Mutational analysis of a nanobody designed against an HMA domain-containing protein

The target is an HMA domain-containing protein from Actinomycetes.

Target sequence: MQNNSINVSGMTCDSCVGKVTTAVSSVPGVDDVDIDIATGEVTVIGDQVDLASVKAAVEEAGYKIAS

Starting nanobody, numbered sequentially rather than by an antibody scheme: QVQLQESGGGLVQPGGSLRLSCAASGFTSSIVLMYWVRQAPGEGREWVSVINKRSGRTYYADSVKGRFTIARDNVKNTLYLLMDSLKSDDTAVYYCAAIEHDYARGEAYEHWGQGTQVTVSS

Predicted structure:
């Protein structure tokens, strides 16, 4: 089991969560995306997922990776 | 090959309801995500709603939340969008989309239907 989590800022609405879900799900190997709006935590569930590609997809969707 | 076919669009009065369908065929077991977008005349595509295949989690654009419901039928491999309380601003071509993963190549592909027209006019 491989879970990779990142924090994404700027997800202030439900449509923002959907956009991030769609972008992250386009990364090869991603099976599911679990988003906690309250914390901004995005958990990526999949096999051999490149975390850099996930972060790039989030940024291309217009959202920032929080530290 | 995954193929998507939308249906259910039409002309409806404000306040009316419609149910859109998106039938998926081909190797649908490789689909990880399905969603709806729409495109009004002279505008870009607007994301509407998404459902995760595995978890069943649903998300909606703010403009449609509380009025639209996304649902799926895994037996029929069909995605639905139930639209209630329709407004003139909902007039658009509605497209079904799916994300497929090619695990052998390590790639992801998007598949799109041809769209179904929804017109809300008095």
């Amino acid at each position: 089991m491989q879970n990779n989590s990142i924090n994404v800022s700027g997800m202030t609405c439900d449509s923002c969560v959907g956009k991030v879900t769609t972008a992250v799900s386009s990364v090869p190997g991603v099976d599911d995306v679990d988003i906690d709006i309250a914390t901004g935590e995005v958990t990526v569930i999949g096999d051999q997922v490149d975390l850099a590609s996930v972060k790039a997809a989030v940024e291309e969707a217009g959202y920032k990776i929080a530290s | 090959q995954v193929q998507l076919q939308e249906s259910g669009g039409g002309l409806v009065q404000p306040g009316g309801s419609l149910r859109l369908s998106c039938a998926a065929s081909g190797f649908t077991s490789s689909i990880v995500l399905m969603y709806w977008v729409r495109q009004a005349p002279g505008e870009g595509r607007e994301w509407v709603s998404v459902i995760n295949k595995r978890s069943g989690r649903t998300y909606y654009a703010d403009s449609v939340k509380g009025r639209f419901t996304i649902a799926r039928d895994n037996v029929k491999n069909t995605l639905y969008l139930l639209m209630d309380s329709l407004k003139s601003d909902d007039t658009a071509v509605y497209y079904c989309a799916a994300i497929e993963h090619d695990y052998a190549r390590g790639e992801a592909y998007e598949h799109w239907g041809q769209g179904t027209q929804v017109t809300v006019s008095s």

All structures and binding changes described here are computational predictions, not experimental observations.

1. The first mutation, R57→Y, replaces a CDR2 arginine that forms salt bridges with target D32 and D34. If it is engineered into this binder, the target is predicted to find it an essentially unchanged partner, so the starting design remains the running best. The tyrosine only grazes D34, but binder K53 gains a salt bridge to target D31 and nearby hydrogen bonds rearrange, which may offset the loss.

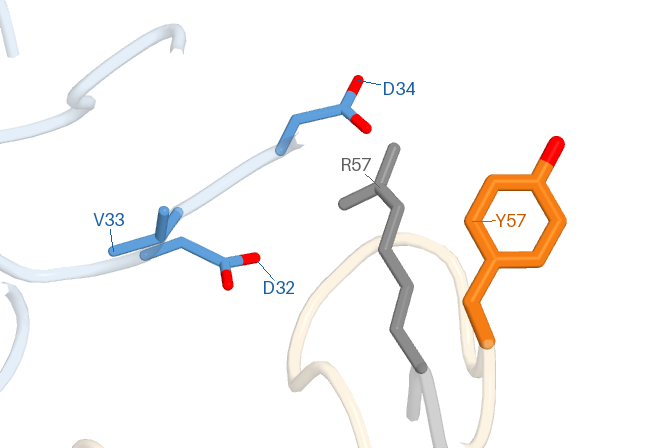
R57→Y, with the old side chain in gray, the new one in orange, and target D32, V33 and D34 in blue. Dashes in these pictures mark polar contacts in a single prediction; the text follows the consensus of the predictions, so the two can differ.

2. V50→E alters a CDR2 valine in marginal contact with G18 and T22 of the target helix. The predicted summary for V50→E is a setback. The variant cannot be placed reliably on the target, so no contacts explain the result, although burying a carboxylate without a partner is a plausible cost.

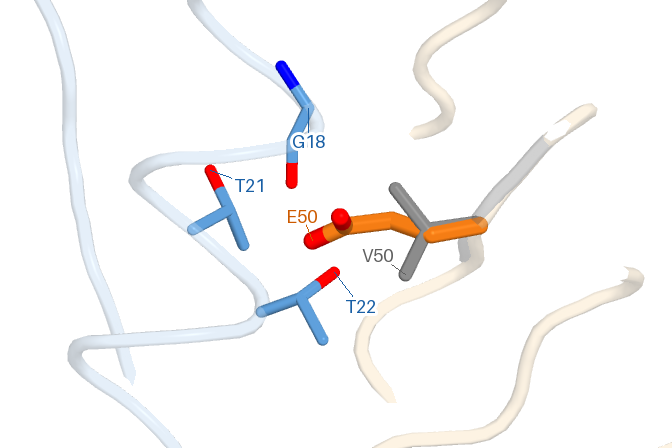
V50→E laid onto the earlier design's pose, beside target G18, T21 and T22.

3. L33→N + N52→I changes a CDR1 leucine lying against target T22 and S25, and a CDR2 asparagine hydrogen-bonded to target D32. Against the target, this variant is modelled to perform on par with the running best, and it is not kept. Binder N33 hydrogen-bonds to S25, while I52 rests on target T21. The two mutations may each be neutral or may cancel.

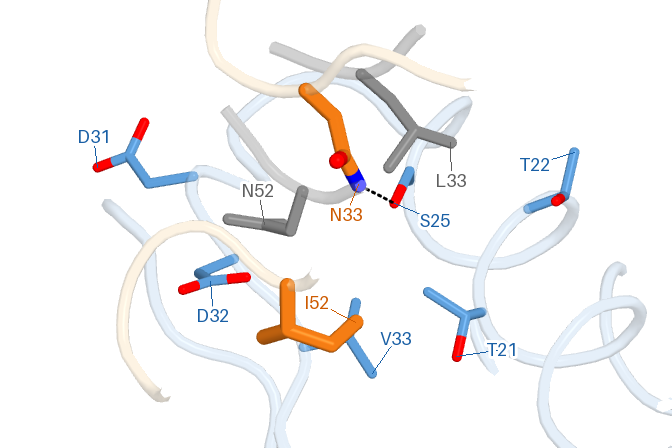
L33→N + N52→I, with target T21, T22, S25 and D32.

4. H101→K replaces a CDR3 histidine that lies along the target's P28–V30 loop and hydrogen-bonds to the backbone of S25, G29 and V30. Given H101→K, the model would expect unaltered binding, and the histidine stays. Lysine bonds to the backbone of target S25, V27 and V30, so one donor apparently stands in for another.

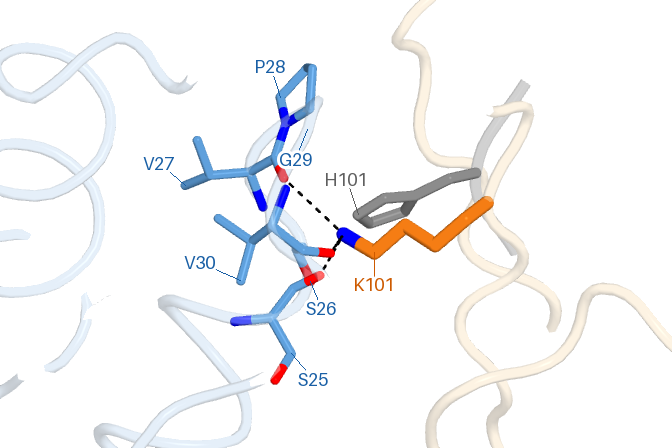
H101→K, with target residues S25 through V30.

5. N52→L exchanges the CDR2 asparagine that touches and hydrogen-bonds to target D32. The N52→L mutant is predicted to bind the target more avidly than the running best, and it is carried forward. The pose shifts, and leucine settles against target T21, D34 and I35. In CDR1, S30 gains a hydrogen bond to target D31, and V32 meets target S25 and V30. A nonpolar side chain probably suits this patch between helix and strand. Isoleucine in variant 3 reaches only T21, which could reflect its different branching or the accompanying mutation.

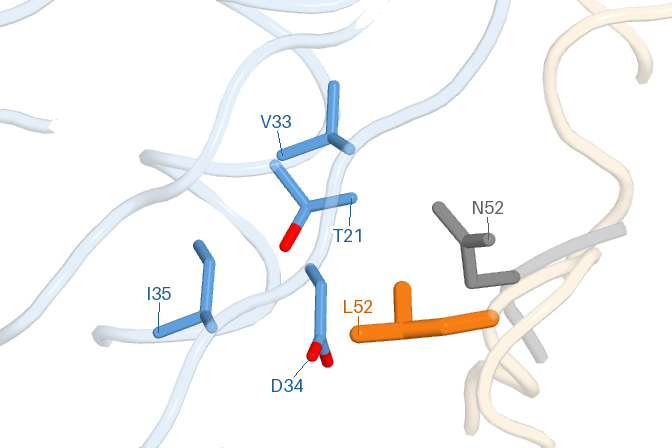
N52→L, with the old binder laid onto the new pose, beside target T21, V33, D34 and I35.

6. S30→H + Y103→N alters a CDR1 and a CDR3 residue, both hydrogen-bonded to target D31. If the pair is engineered into this binder, the target is expected to find it a looser partner. Neither new residue holds a stable contact with the target. Losing both bonds to D31 may be responsible, though the share of each mutation is unknown.

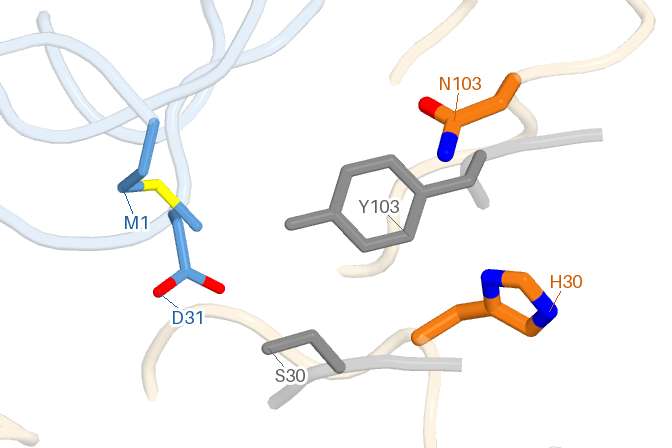
S30→H + Y103→N, with target M1 and D31.

7. H101→Q changes the CDR3 histidine, which in the current pose touches target G29 and bonds to its backbone. The computed summary for H101→Q is a neutral change, and it is not adopted. Glutamine bonds to the backbone of target S25, V27 and G29, but binder S30 and V32 lose contacts. Gains in CDR3 may be balanced by losses in CDR1.

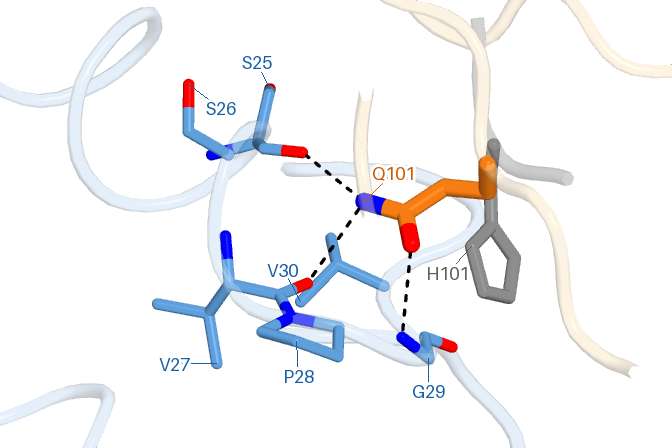
H101→Q, with target residues S25 through V30.

8. R57→Y is now made on the N52→L background, where the arginine forms a salt bridge with target D34 and leans on D36. Against the target, this variant is predicted to perform worse than the running best. Tyrosine again only skims D34, and several CDR1 contacts disappear. Binder K53 already pairs with target D31 here, so the compensation suggested for variant 1 may no longer be available.

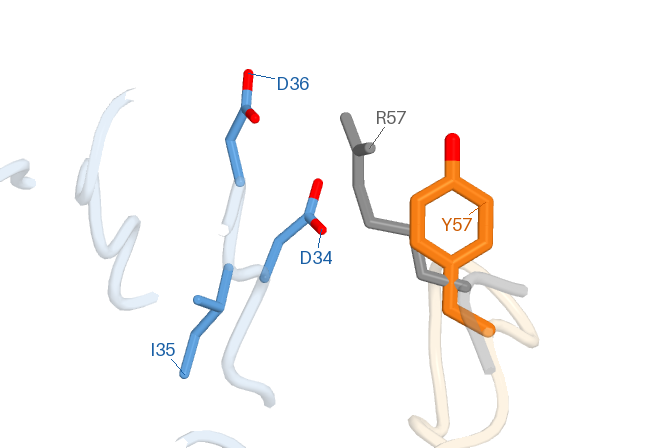
R57→Y, with target D34, I35 and D36.

9. V32→W + S55→H replaces a CDR1 valine touching target S25, V30 and D31, and a CDR2 serine hydrogen-bonded to target D34. Given both mutations, the model would expect greatly diminished binding. Tryptophan keeps the valine's partners and adds target D32 and a bond to the V30 backbone, but histidine scarcely reaches D34. Binder S30, K53 and R54 each lose a polar interaction with target D31. Added bulk may disturb the fit along this acidic strand, but neither mutation can be blamed alone.

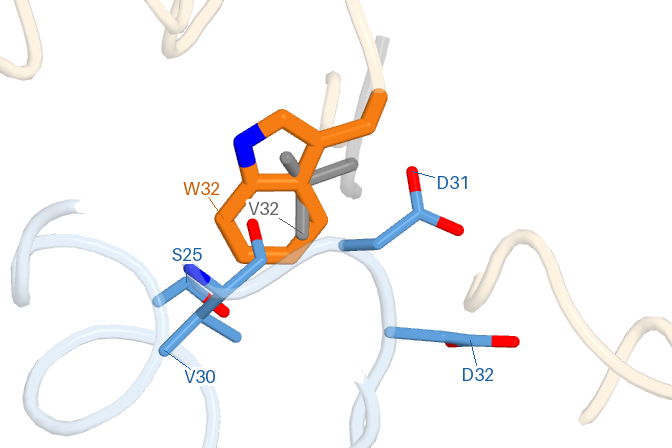
V32→W, with target S25, V30, D31 and D32.

10. L33→F enlarges the CDR1 leucine seated on T21 and S25 of the target helix. The L33→F mutant is expected to bind far less avidly than the running best. The ring keeps S25 but leaves T21 for target V30, D31 and D32, while binder S30 and V32 lose contacts in that same area. Phenylalanine seems too large for the site and probably displaces its neighbours.

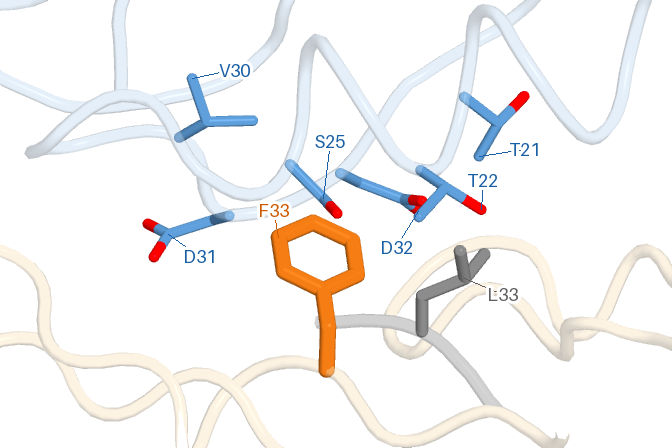
L33→F, with target T21, S25, V30, D31 and D32.

11. R54→Y replaces a CDR2 arginine that forms a salt bridge with target D31, bonds through its backbone to D32 and touches I45. If it is engineered into this binder, the target is predicted to find it much the same partner, and arginine is retained. Tyrosine hydrogen-bonds to D31 and preserves the backbone bond, while binder K53 gains contacts with both aspartates. The charge at position 54 thus appears dispensable.

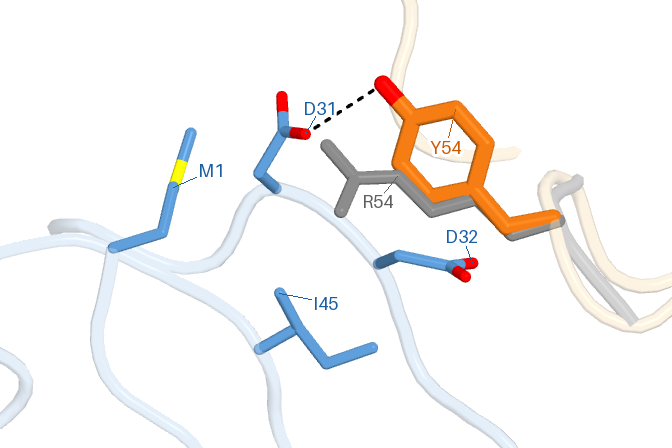
R54→Y, with target M1, D31, D32 and I45.

12. K53→R + Y59→W changes two CDR2 residues. The lysine pairs with target D31, while the tyrosine lies against target D14, V17 and I37 and bonds to the I35 backbone. In summary, the prediction for this pair is a setback. The pose shifts, arginine finds no lasting contact, and tryptophan sits on target V17, G18 and T21 without the backbone bond. A weaker hold on the target strand is a likely cause, though the two effects cannot be separated.

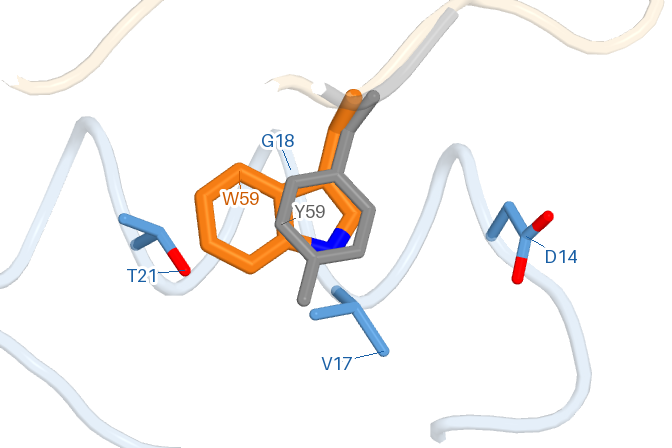
Y59→W, with the old binder laid onto the new pose, beside target D14, V17, G18 and T21.

13. G106→A adds a methyl group to a CDR3 glycine that only brushes target P28. Against the target, the variant is computed to perform level with the running best, and it is set aside. Alanine is equally peripheral, which probably explains the indifference.

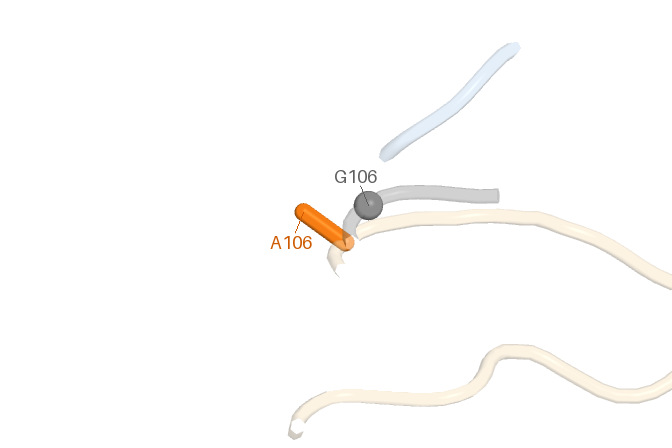
G106→A, with no target residue near enough to be drawn.

14. H101→N puts a short amide in place of the CDR3 histidine bonded to the backbone of target G29. Given H101→N, the model would expect improved binding, and this variant becomes the running best. Asparagine bonds to the backbone of target V27, G29 and V30, while binder L33 reaches target T22 and Y103 meets G29 and V30. Unlike glutamine in variant 7, it engages the loop without sacrificing CDR1 contacts, which may account for the difference.

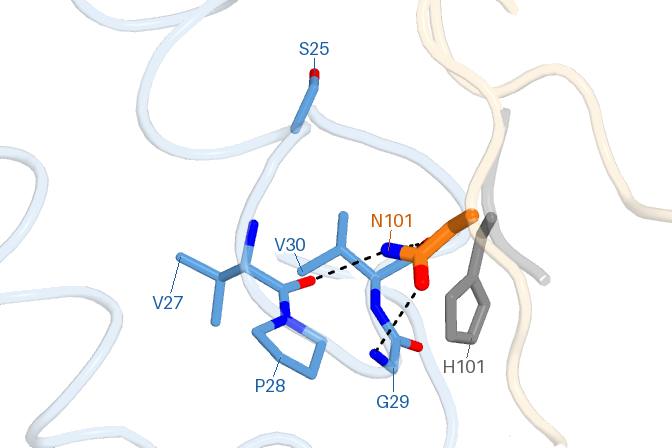
H101→N, with target S25, V27, P28, G29 and V30.

15. E100→Y + N101→Q changes a CDR3 glutamate with no stable target contact, together with the asparagine bonded to the target loop. The double mutant is predicted to bind more avidly than the running best, and it takes that place. Glutamine keeps the asparagine's backbone partners, adds the backbone of target S25 and rests against P28, although binder S30, L33 and Y103 each give up a contact. Y100 makes no persistent contact. Glutamine alone is neutral against histidine in variant 7, so position 100 may contribute indirectly, perhaps by shaping CDR3 or removing negative charge near an acidic target. The contacts do not settle this.

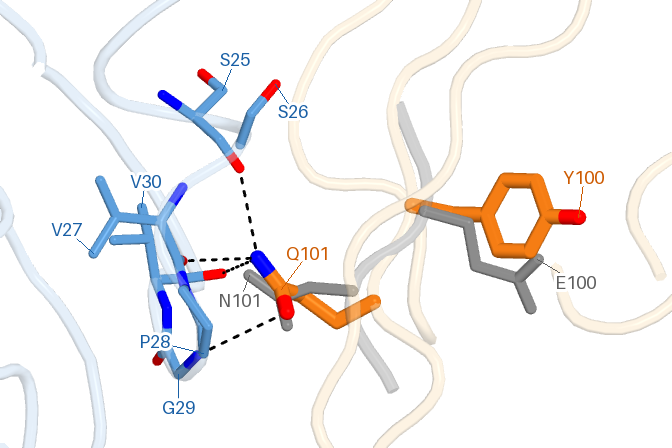
E100→Y + N101→Q, with target residues S25 through V30.

16. Y59→M replaces the CDR2 tyrosine that contacts target D14, V17 and I37 and now bonds to the backbone of both I35 and I37. If it is engineered into this binder, the target is expected to find it a much looser partner. Methionine touches target D14, V17 and G18 but makes neither hydrogen bond, and binder V32 and L52 lose some packing. Tryptophan in variant 12 also lacks the backbone bonding, suggesting that the site suits a ring carrying a hydroxyl.

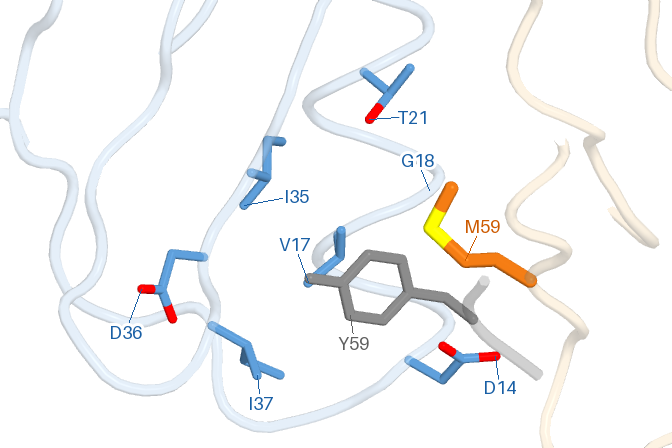
Y59→M, with target D14, V17, G18, I35 and I37.

17. R57→H + I99→N alters the CDR2 arginine paired with target D34 and D36, and a CDR3 isoleucine resting on target T22 and S25. Against the target, this variant is modelled to perform worse than the running best. Asparagine hydrogen-bonds to target T22, S25 and S26, but histidine makes neither salt bridge, and binder Y59 loses its bonds to the target backbone. Losses along the strand probably outweigh the new bonds to the helix, although neither mutation is tested alone.

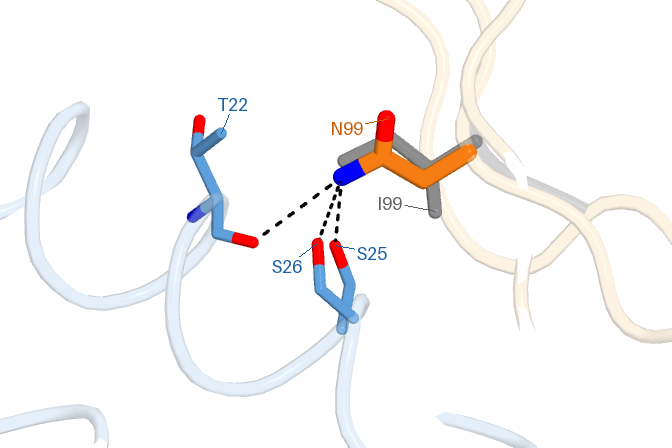
I99→N, with target T22, S25 and S26.

The best design overall is variant 15, which differs from the start by N52→L + E100→Y + H101→Q. It is predicted to bind far better than the starting nanobody, and its interface is modelled with moderate confidence.

Final sequence: QVQLQESGGGLVQPGGSLRLSCAASGFTSSIVLMYWVRQAPGEGREWVSVILKRSGRTYYADSVKGRFTIARDNVKNTLYLLMDSLKSDDTAVYYCAAIYQDYARGEAYEHWGQGTQVTVSS

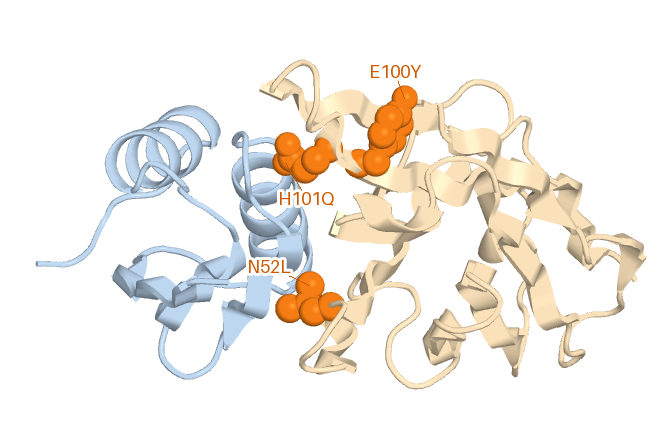
The final complex, with the target in pale blue, the binder in pale orange, and side chains that differ from the start as orange spheres.

Against this target, the predictions favor a binder that engages the helix, the acidic strand and the loop between them. Nonpolar side chains of moderate size cover the helix and its border with the strand: leucine at binder position 52 against target T21, D34 and I35, supported by binder V32, L33 and I99 around target S25. Framework residues W47, Y60 and K65 meet the helix near target D14, though their importance is untested.

Along the strand, target D31, D32, D34 and D36 are matched by basic and polar residues, namely binder K53, R54, S55 and R57. Position 54 tolerates tyrosine, whereas position 57 favors arginine once L52 is present. Binder position 59 favors tyrosine, which both touches the helix and bonds to the strand backbone. The target loop is best served by an amide at binder position 101, either asparagine or, together with Y100, glutamine.

The predictions disfavor glutamate at binder position 50, phenylalanine at 33 and methionine at 59. They also disfavor enlarging 32 and 55 together, and the paired mutations that strip polar contacts from the strand. New contacts at a mutated residue are not enough to improve predicted binding when they come at the expense of these established interactions.